A methionine on a strand of the target, the copper chaperone PCu(A)C from Castellaniella, lies in a site that also includes histidines, charged side chains and a proline-rich loop. A 63-residue minibinder meets this surface with helices 1 and 3. All structures and binding effects here are computed; none is measured in a laboratory.

Target sequence: MKSLFSRTLGAASVCALLLAGSAAWAQDHGHGASSGAHAAMGSAAGLPVSATVTARNCWIRYLPAPTPSGGFLVVHNGGDHAVVLKGASSPDYGMVMLHQTTEENGQSKMSMIHEVSIPAGQDLELRPGSYHIMLEQPKEGLKVGDHVHVDFALGNGEGFAATCEVKPAKAMSH

Starting binder, the first working design: DPDATYQLQAEFERFLDNGNRDLRLFERKFRALFRQIEDPDSKRRLRRLYRSAYRVLREVFGQ

The predicted pose of the binder on its target:
């Protein structure tokens, strides 16, 4: 196959610039394509940033592995349409999932959820005993006082981020 | 069996949130879930979660 490969490269000196694109291929693998591939594989990182959806007061109740930690925040929809929160990811955890806790007949029930709608101009409060994120498989060395980056995905293909303080297990929401 | 893990996690978080110091009750809730599981790997995972959660409750409540 060497001769066929050489003949195609001999067509123009522009092909040498396309070989400098081997570095662009490696960069493409490390930057654009890799970022898009990671987002398509369930990562929320690298999504176009929402102009209207923001996060505040994010914190994580630290629990040692294998006990999942809970994440809590307020998500504000400053837009004029409802948005859908679909999921989250963080470089500091192997898995992040949306959950809802409800109470029925004095018994707590927790369910993984795939999405939650946030009406235009309103907040979604993720708090203990309600909506929250579950964070599992913490990186080695994660400790109380650390700040964790969390990316969130919206149903429209945009995202937003929060910096979440890791707090002791007794911590209450702000 | 993910359902059992979620239920134990939910009860654990309720104990933390409400300041429930009744660790014998938490153990009874674990055992009720544990009896319903037949898969050995699922039993092992639930027991591991229980041990970790129980230690946290004991430390938080000073017992």
């Amino acid at each position: 196959m060497k001769s066929l490969f050489s003949r195609t490269l001999g067509a123009a000196s522009v092909c040498a610039l396309l070989l400098a694109g081997s570095a662009a291929w490696a960069q493409d693998h490390g930057h654009g394509a890799s970022s898009g591939a990671h987002a398509a594989m369930g990562s929320a990182a690298g999504l176009p940033v929402s102009a209207t959806v923001t996060a505040r007061n994010c914190w994580i109740r630290y629990l040692p592995a294998p006990t999942p930690s809970g994440g809590f925040l307020v998500v504000h929809n400053g837009g004029d349409h409802a948005v859908v929160l679909k999921g989250a990811s963080s470089p500091d955890y192997g898995m992040v999932m949306l959950h809802q806790t409800t109470e029925e007949n004095g018994q707590s029930k927790m369910s993984m959820i795939h999405e939650v709608s946030i009406p235009a101009g309103q907040d979604l409060e993720l708090r203990p005993g309600s909506y929250h994120i579950m964070l599992e498989q913490p990186k080695e060395g994660l400790k109380v006082g650390d700040h964790v980056h969390v990316d969130f995905a919206l149903g429209n293909g945009e995202g937003f981020a929060a910096t979440c303080e890791v707090k002791p297990a007794k911590a209450m929401s702000h | 069996d993910p359902d059992a893990t979620y239920q134990l996690q939910a009860e654990f978080e309720r104990f933390l949130d409400n300041g429930n110091r009744d660790l014998r009750l938490f153990e009874r809730k674990f055992r009720a879930l544990f009896r319903q599981i037949e898969d050995p790997d699922s039993k092992r995972r639930l027991r591991r979660l229980y041990r970790s959660a129980y230690r946290v409750l004991r430390e938080v409540f000073g017992q």

## Step 1: R14Q+F30Y

Binder R14, on helix 1, forms a salt bridge with target E103 and a hydrogen bond to the G106 backbone; F30, on helix 2, has no lasting contact. The variant is predicted to match the working design, which is retained. Q14 hydrogen-bonds to target S108, perhaps offsetting the lost interactions, while Y30 stays off the interface.

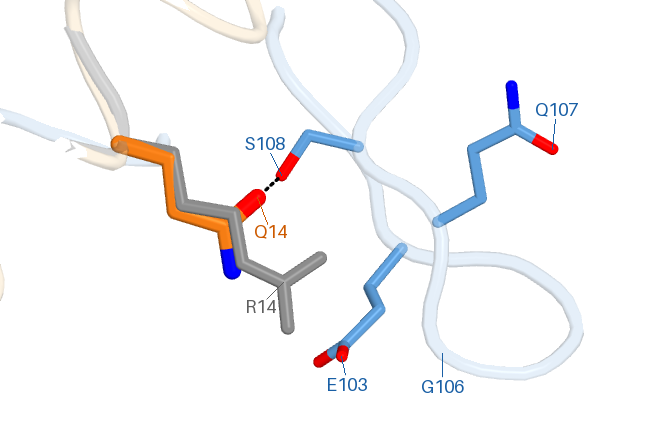
R14Q beside target E103, G106 and S108, with the old side chain gray, the new one orange and target residues blue. Throughout, dashed lines are the polar contacts of just the one model drawn; a bond that most other predictions lack is treated as absent in the text.

## Step 2: Y6F+Q9Y

On helix 1, Y6 rests against target H99, while Q9 contacts target P68, M110 and M134 and hydrogen-bonds to the P68 backbone. Together, the swaps have little effect on predicted binding and are set aside. F6 adds target M110, and Y9 adds target L63 and a bond to the G70 backbone. Lost contacts with target P64, P66 and T67 may cancel these gains.

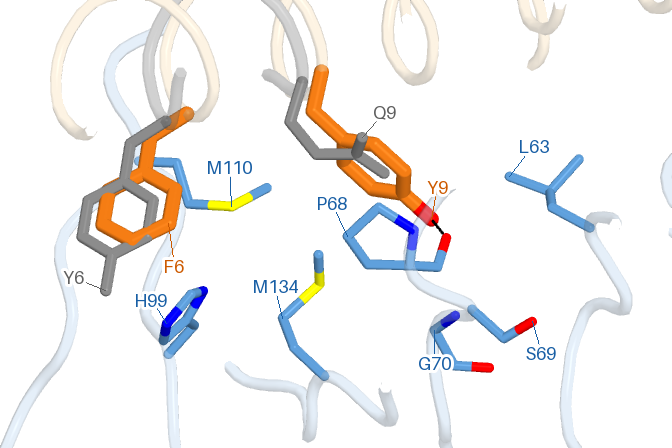
Y6F+Q9Y with target L63, P68, G70, H99, M110 and M134.

## Step 3: F12L

F12, on helix 1, lies against target L63 and T67. With leucine here, predicted binding is enhanced, and the swap is kept. L12 only grazes those residues, while binder Q7 gains contact with target K109. The smaller side chain may let the helix settle more comfortably.

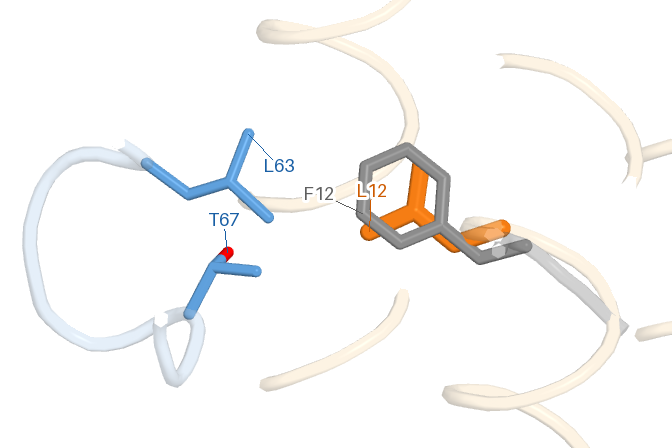
F12L with target L63 and T67.

## Step 4: Y6Q+E13L

On helix 1, Y6 now contacts target H99 and M110, and E13 skims target R61, M110, H132 and M134. Modelling suggests far poorer binding, so neither swap is kept. Both new side chains make only glancing contact, and binder Q9 loses its hydrogen bond. Removing the aromatic ring, the negative charge near target R61, or both could be responsible.

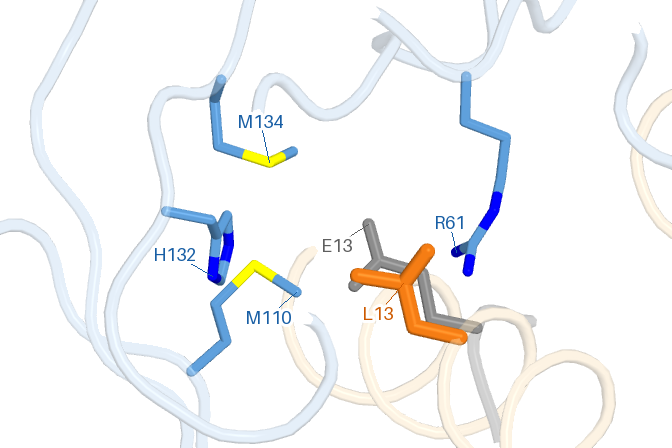
E13L with target R61, M110, H132 and M134.

## Step 5: D1M+V56I

D1, at the binder's tip, makes no stable contact; V56, on helix 3, touches target L63 and P64. This variant is predicted to outperform the working design and replaces it. I56 also reaches target T67, while M1 remains free. Fuller packing against the loop is the likely reason, though neither swap is tested alone.

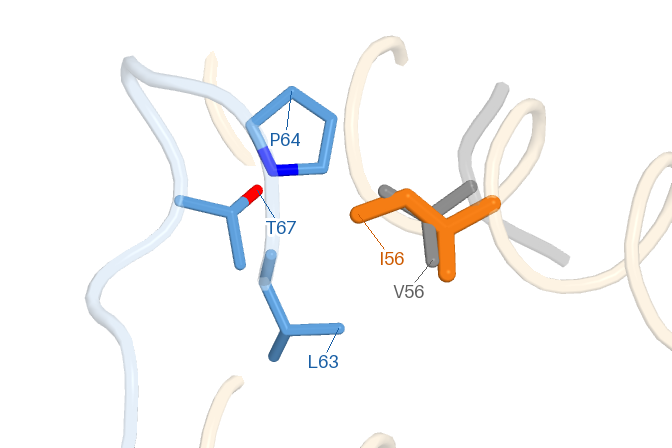
V56I with target L63, P64 and T67.

## Step 6: E11Q+S42E

E11, on helix 1, brushes target S108, and S42, on helix 3, is off the interface. Introducing the pair improves predicted binding, and both are carried forward. Neither new residue holds a target contact, so the contacts do not explain the gain.

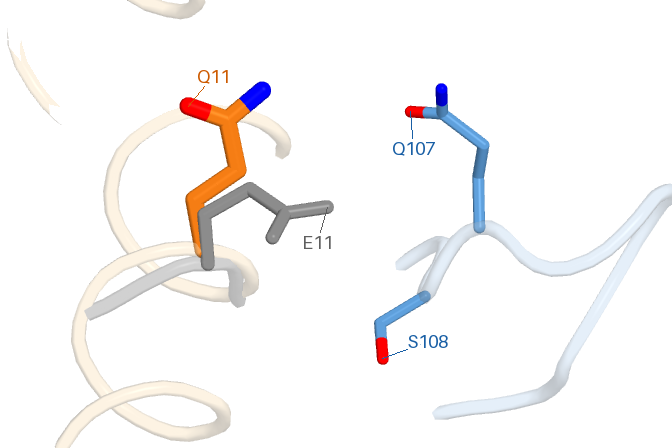
E11Q with target Q107 and S108.

## Step 7: D17G

D17, on helix 1, forms a salt bridge with target R61. In the mutant, computed binding is greatly diminished, and the swap is dropped. G17 scarcely reaches target R61 and M172. Binder E13 pairs with the arginine instead but apparently cannot compensate, and glycine may also loosen the helix.

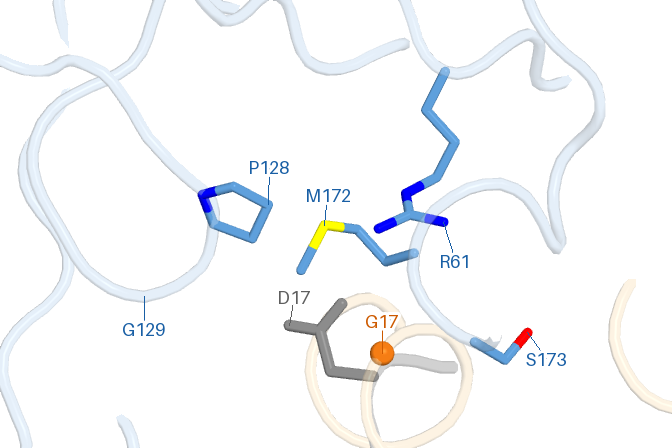
D17G with target R61 and M172.

## Step 8: A10L+A53M

A10, on helix 1, sits against target S108 and M110; A53, on helix 3, grazes target T67. Modelling suggests poorer binding, and the working design stands. L10 adds target K109 and M53 packs against T67, but binder R14 loses both polar interactions and L16 leaves target L63. The added bulk may displace helix 1.

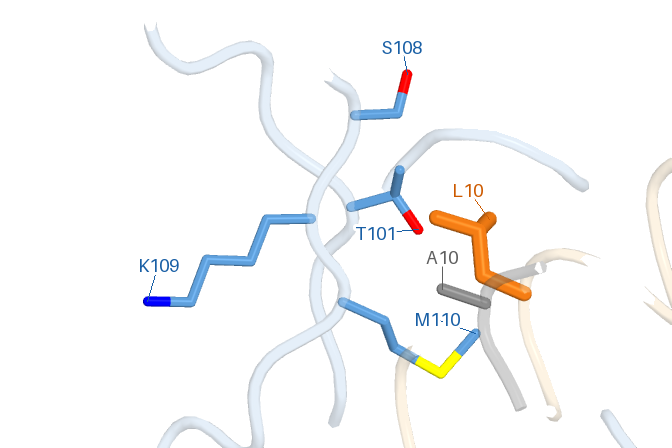
A10L with target S108, K109 and M110.

## Step 9: L16P+R48L

L16, on helix 1, contacts target R61 and L63, and R48, on helix 3, leans on target P66. The variant is predicted to fall far short of the working design and is discarded. It cannot be placed reliably on the target, so its contacts are unknown. Proline plausibly disrupts helix 1, although R48L may contribute.

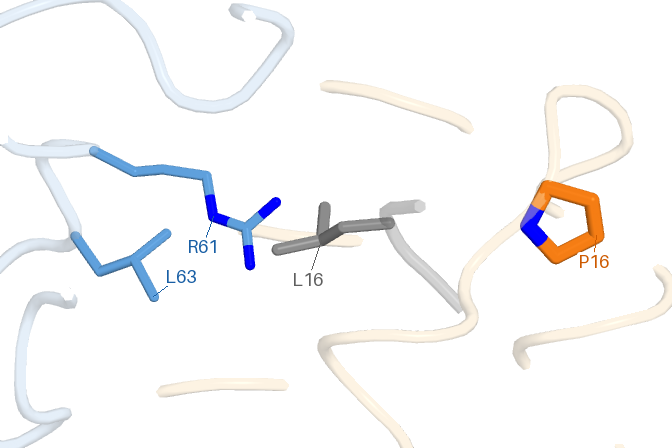
L16P laid onto the earlier design's pose, with target R61 and L63.

## Step 10: Y6F

Binder Y6 now lies against target H99, M110 and M112. On its own, the swap has essentially no effect on predicted binding, and tyrosine stays. F6 keeps the same partners, suggesting that the ring matters more than its hydroxyl.

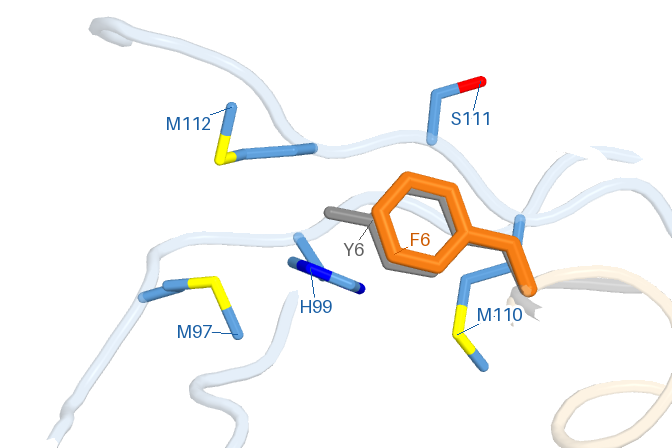
Y6F with target H99, M110 and M112.

## Step 11: D17N+V60E

Binder D17 pairs with target R61; V60, on helix 3, touches target K170 and bonds to it through its own backbone. Predicted binding is sharply diminished, and both swaps are dropped. N17 turns to target P128 and S173, while E60 adds hydrogen bonds to the backbone of target A169 and K170. Binder Y6, Q9 and L16 each lose some packing. As with D17G, the missing aspartate is a likely cause, but V60E may share the cost.

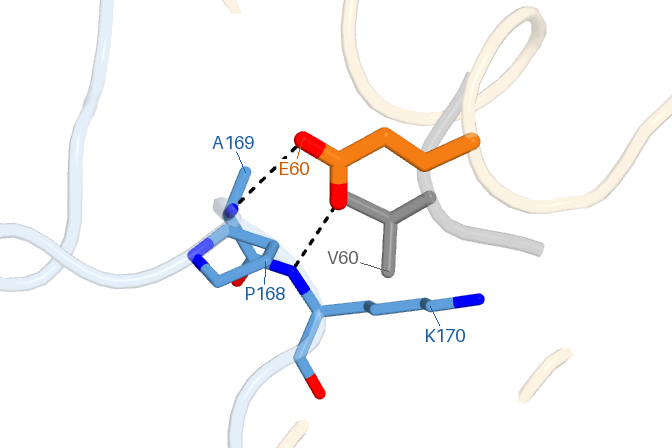
V60E with target P168, A169 and K170, the old binder laid onto the new pose.

## Step 12: R48D

Binder R48 rests on target P66. The calculation suggests poorer binding with aspartate, so arginine remains. D48 has no lasting contact, probably because it lacks the long aliphatic stem that reaches the proline ring.

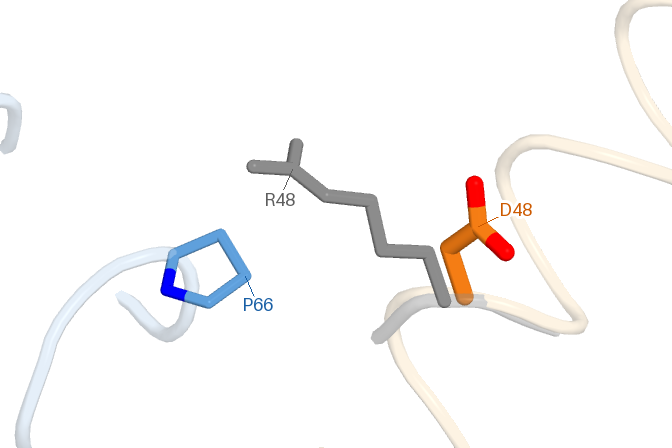
R48D with target P66.

## Step 13: Q9Y+R14N

Binder Q9 contacts target P68, M110 and M134, and R14 engages target E103 and G106. This variant is predicted to underperform the working design by a wide margin and is not kept. Y9 retains its partners and adds target T67 and G70, but N14 holds none. Since Q9Y is tolerated in step 2, suspicion falls on N14, which unlike Q14 finds no replacement bond. The backgrounds differ, however, so this is tentative.

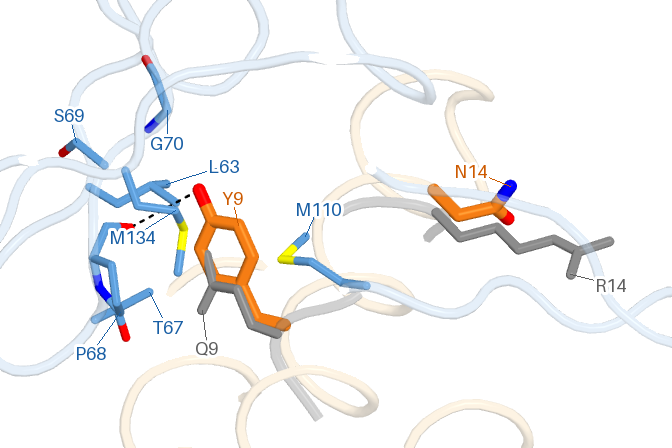
Q9Y+R14N with target T67, P68, G70, M110 and M134.

## Step 14: L12F+L16I

Binder L12 skims target L63 and T67, while L16 packs against target R61 and L63. Together, the swaps severely impair predicted binding, and both leucines stay. F12 regains closer contact, and I16 loses target L63. Undoing step 3 probably costs something, and a β-branched residue at 16 may fit less well.

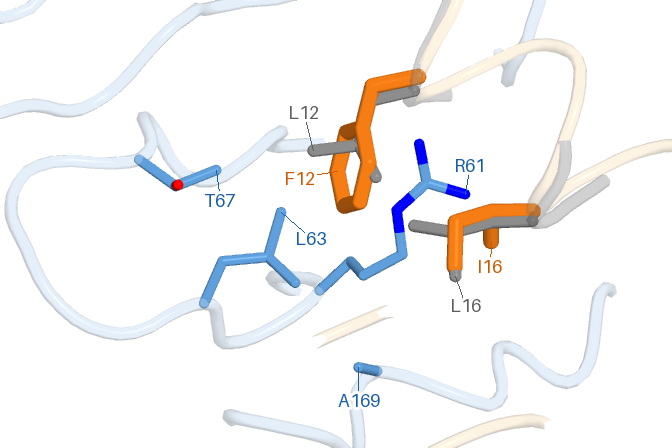
L12F+L16I with target R61, L63 and T67.

## Step 15: K29Q+I56L

K29, on helix 2, just brushes target Q107; binder I56 contacts target L63, P64 and T67. Computed binding is much diminished, and the pair is set aside. Q29 has no stable contact, L56 misses target T67, and binder R48 leaves target P66. Isoleucine's shape may suit this loop better, though K29Q cannot be excluded as a cause.

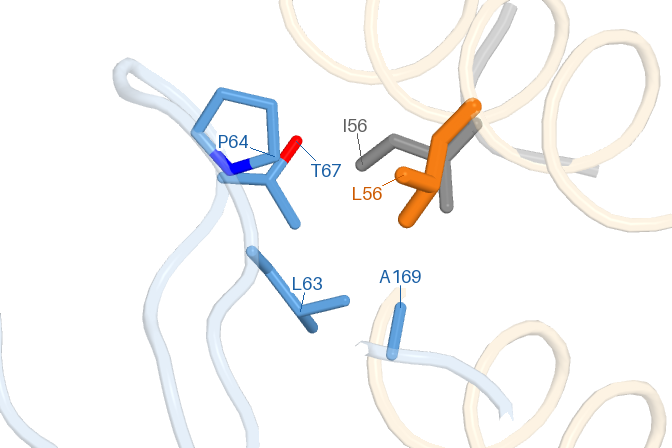
I56L with target L63, P64 and T67.

## Step 16: R14M+L49Q

Binder R14 bonds to target E103 and G106, and L49, on helix 3, touches target P66. Modelling suggests far poorer binding, and the working design is unchanged. M14 only grazes target P128 and G129, and neither Q49 nor binder R48 holds P66. Losing polar bonds on one helix and packing on the other could each contribute.

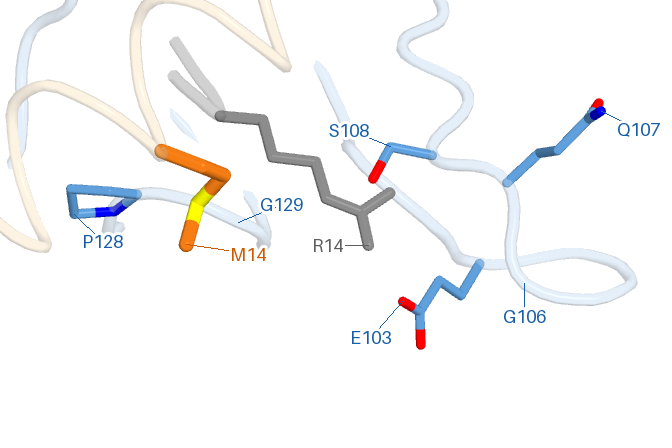
R14M with target E103, G106, P128 and G129.

## The final design

The best design carries D1M+E11Q+F12L+S42E+V56I. It is predicted to bind far better than the starting binder, and its interface is modelled with confidence.

Final sequence: MPDATYQLQAQLERFLDNGNRDLRLFERKFRALFRQIEDPDEKRRLRRLYRSAYRILREVFGQ

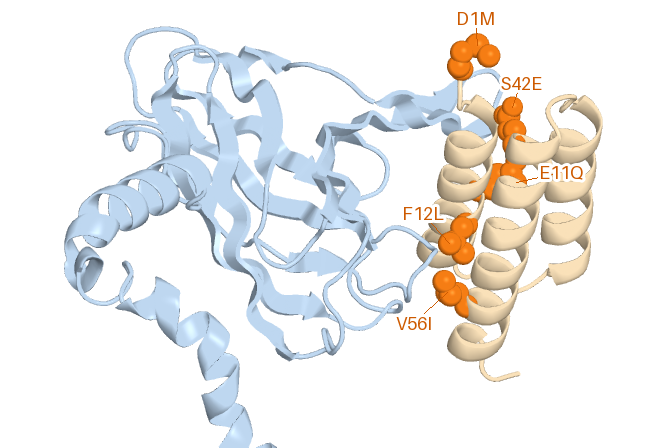
The final complex, with the target pale blue, the binder pale orange and side chains that differ from the start as orange spheres.

## What this target favors

On helix 1, the predictions favor an aromatic ring at 6 against target H99, M110 and M112, a hydrogen-bond donor at 9 for the target P68 backbone, and probably a small residue at 10. Leucine is preferred to phenylalanine at 12, and leucine at 16 spans target R61 and L63. Position 14 appears to need a polar side chain long enough to bond to the target, such as arginine or glutamine. Aspartate is favored at 17, paired with target R61.

On helix 3, the predictions favor aliphatic packing along the target's proline-rich loop: R48 and L49 on target P66, and I56 across target L63, P64 and T67. Binder S52 bonds to target T67 and V60 meets target K170, though neither is tested alone.

The clearest swaps to avoid are D17G and R48D. Paired swaps also argue, less directly, against proline in helix 1, extra bulk at 10 and 53, altered branching at 16 or 56, and a polar residue at 49. Added contacts do not reliably improve predicted binding when existing ones are lost.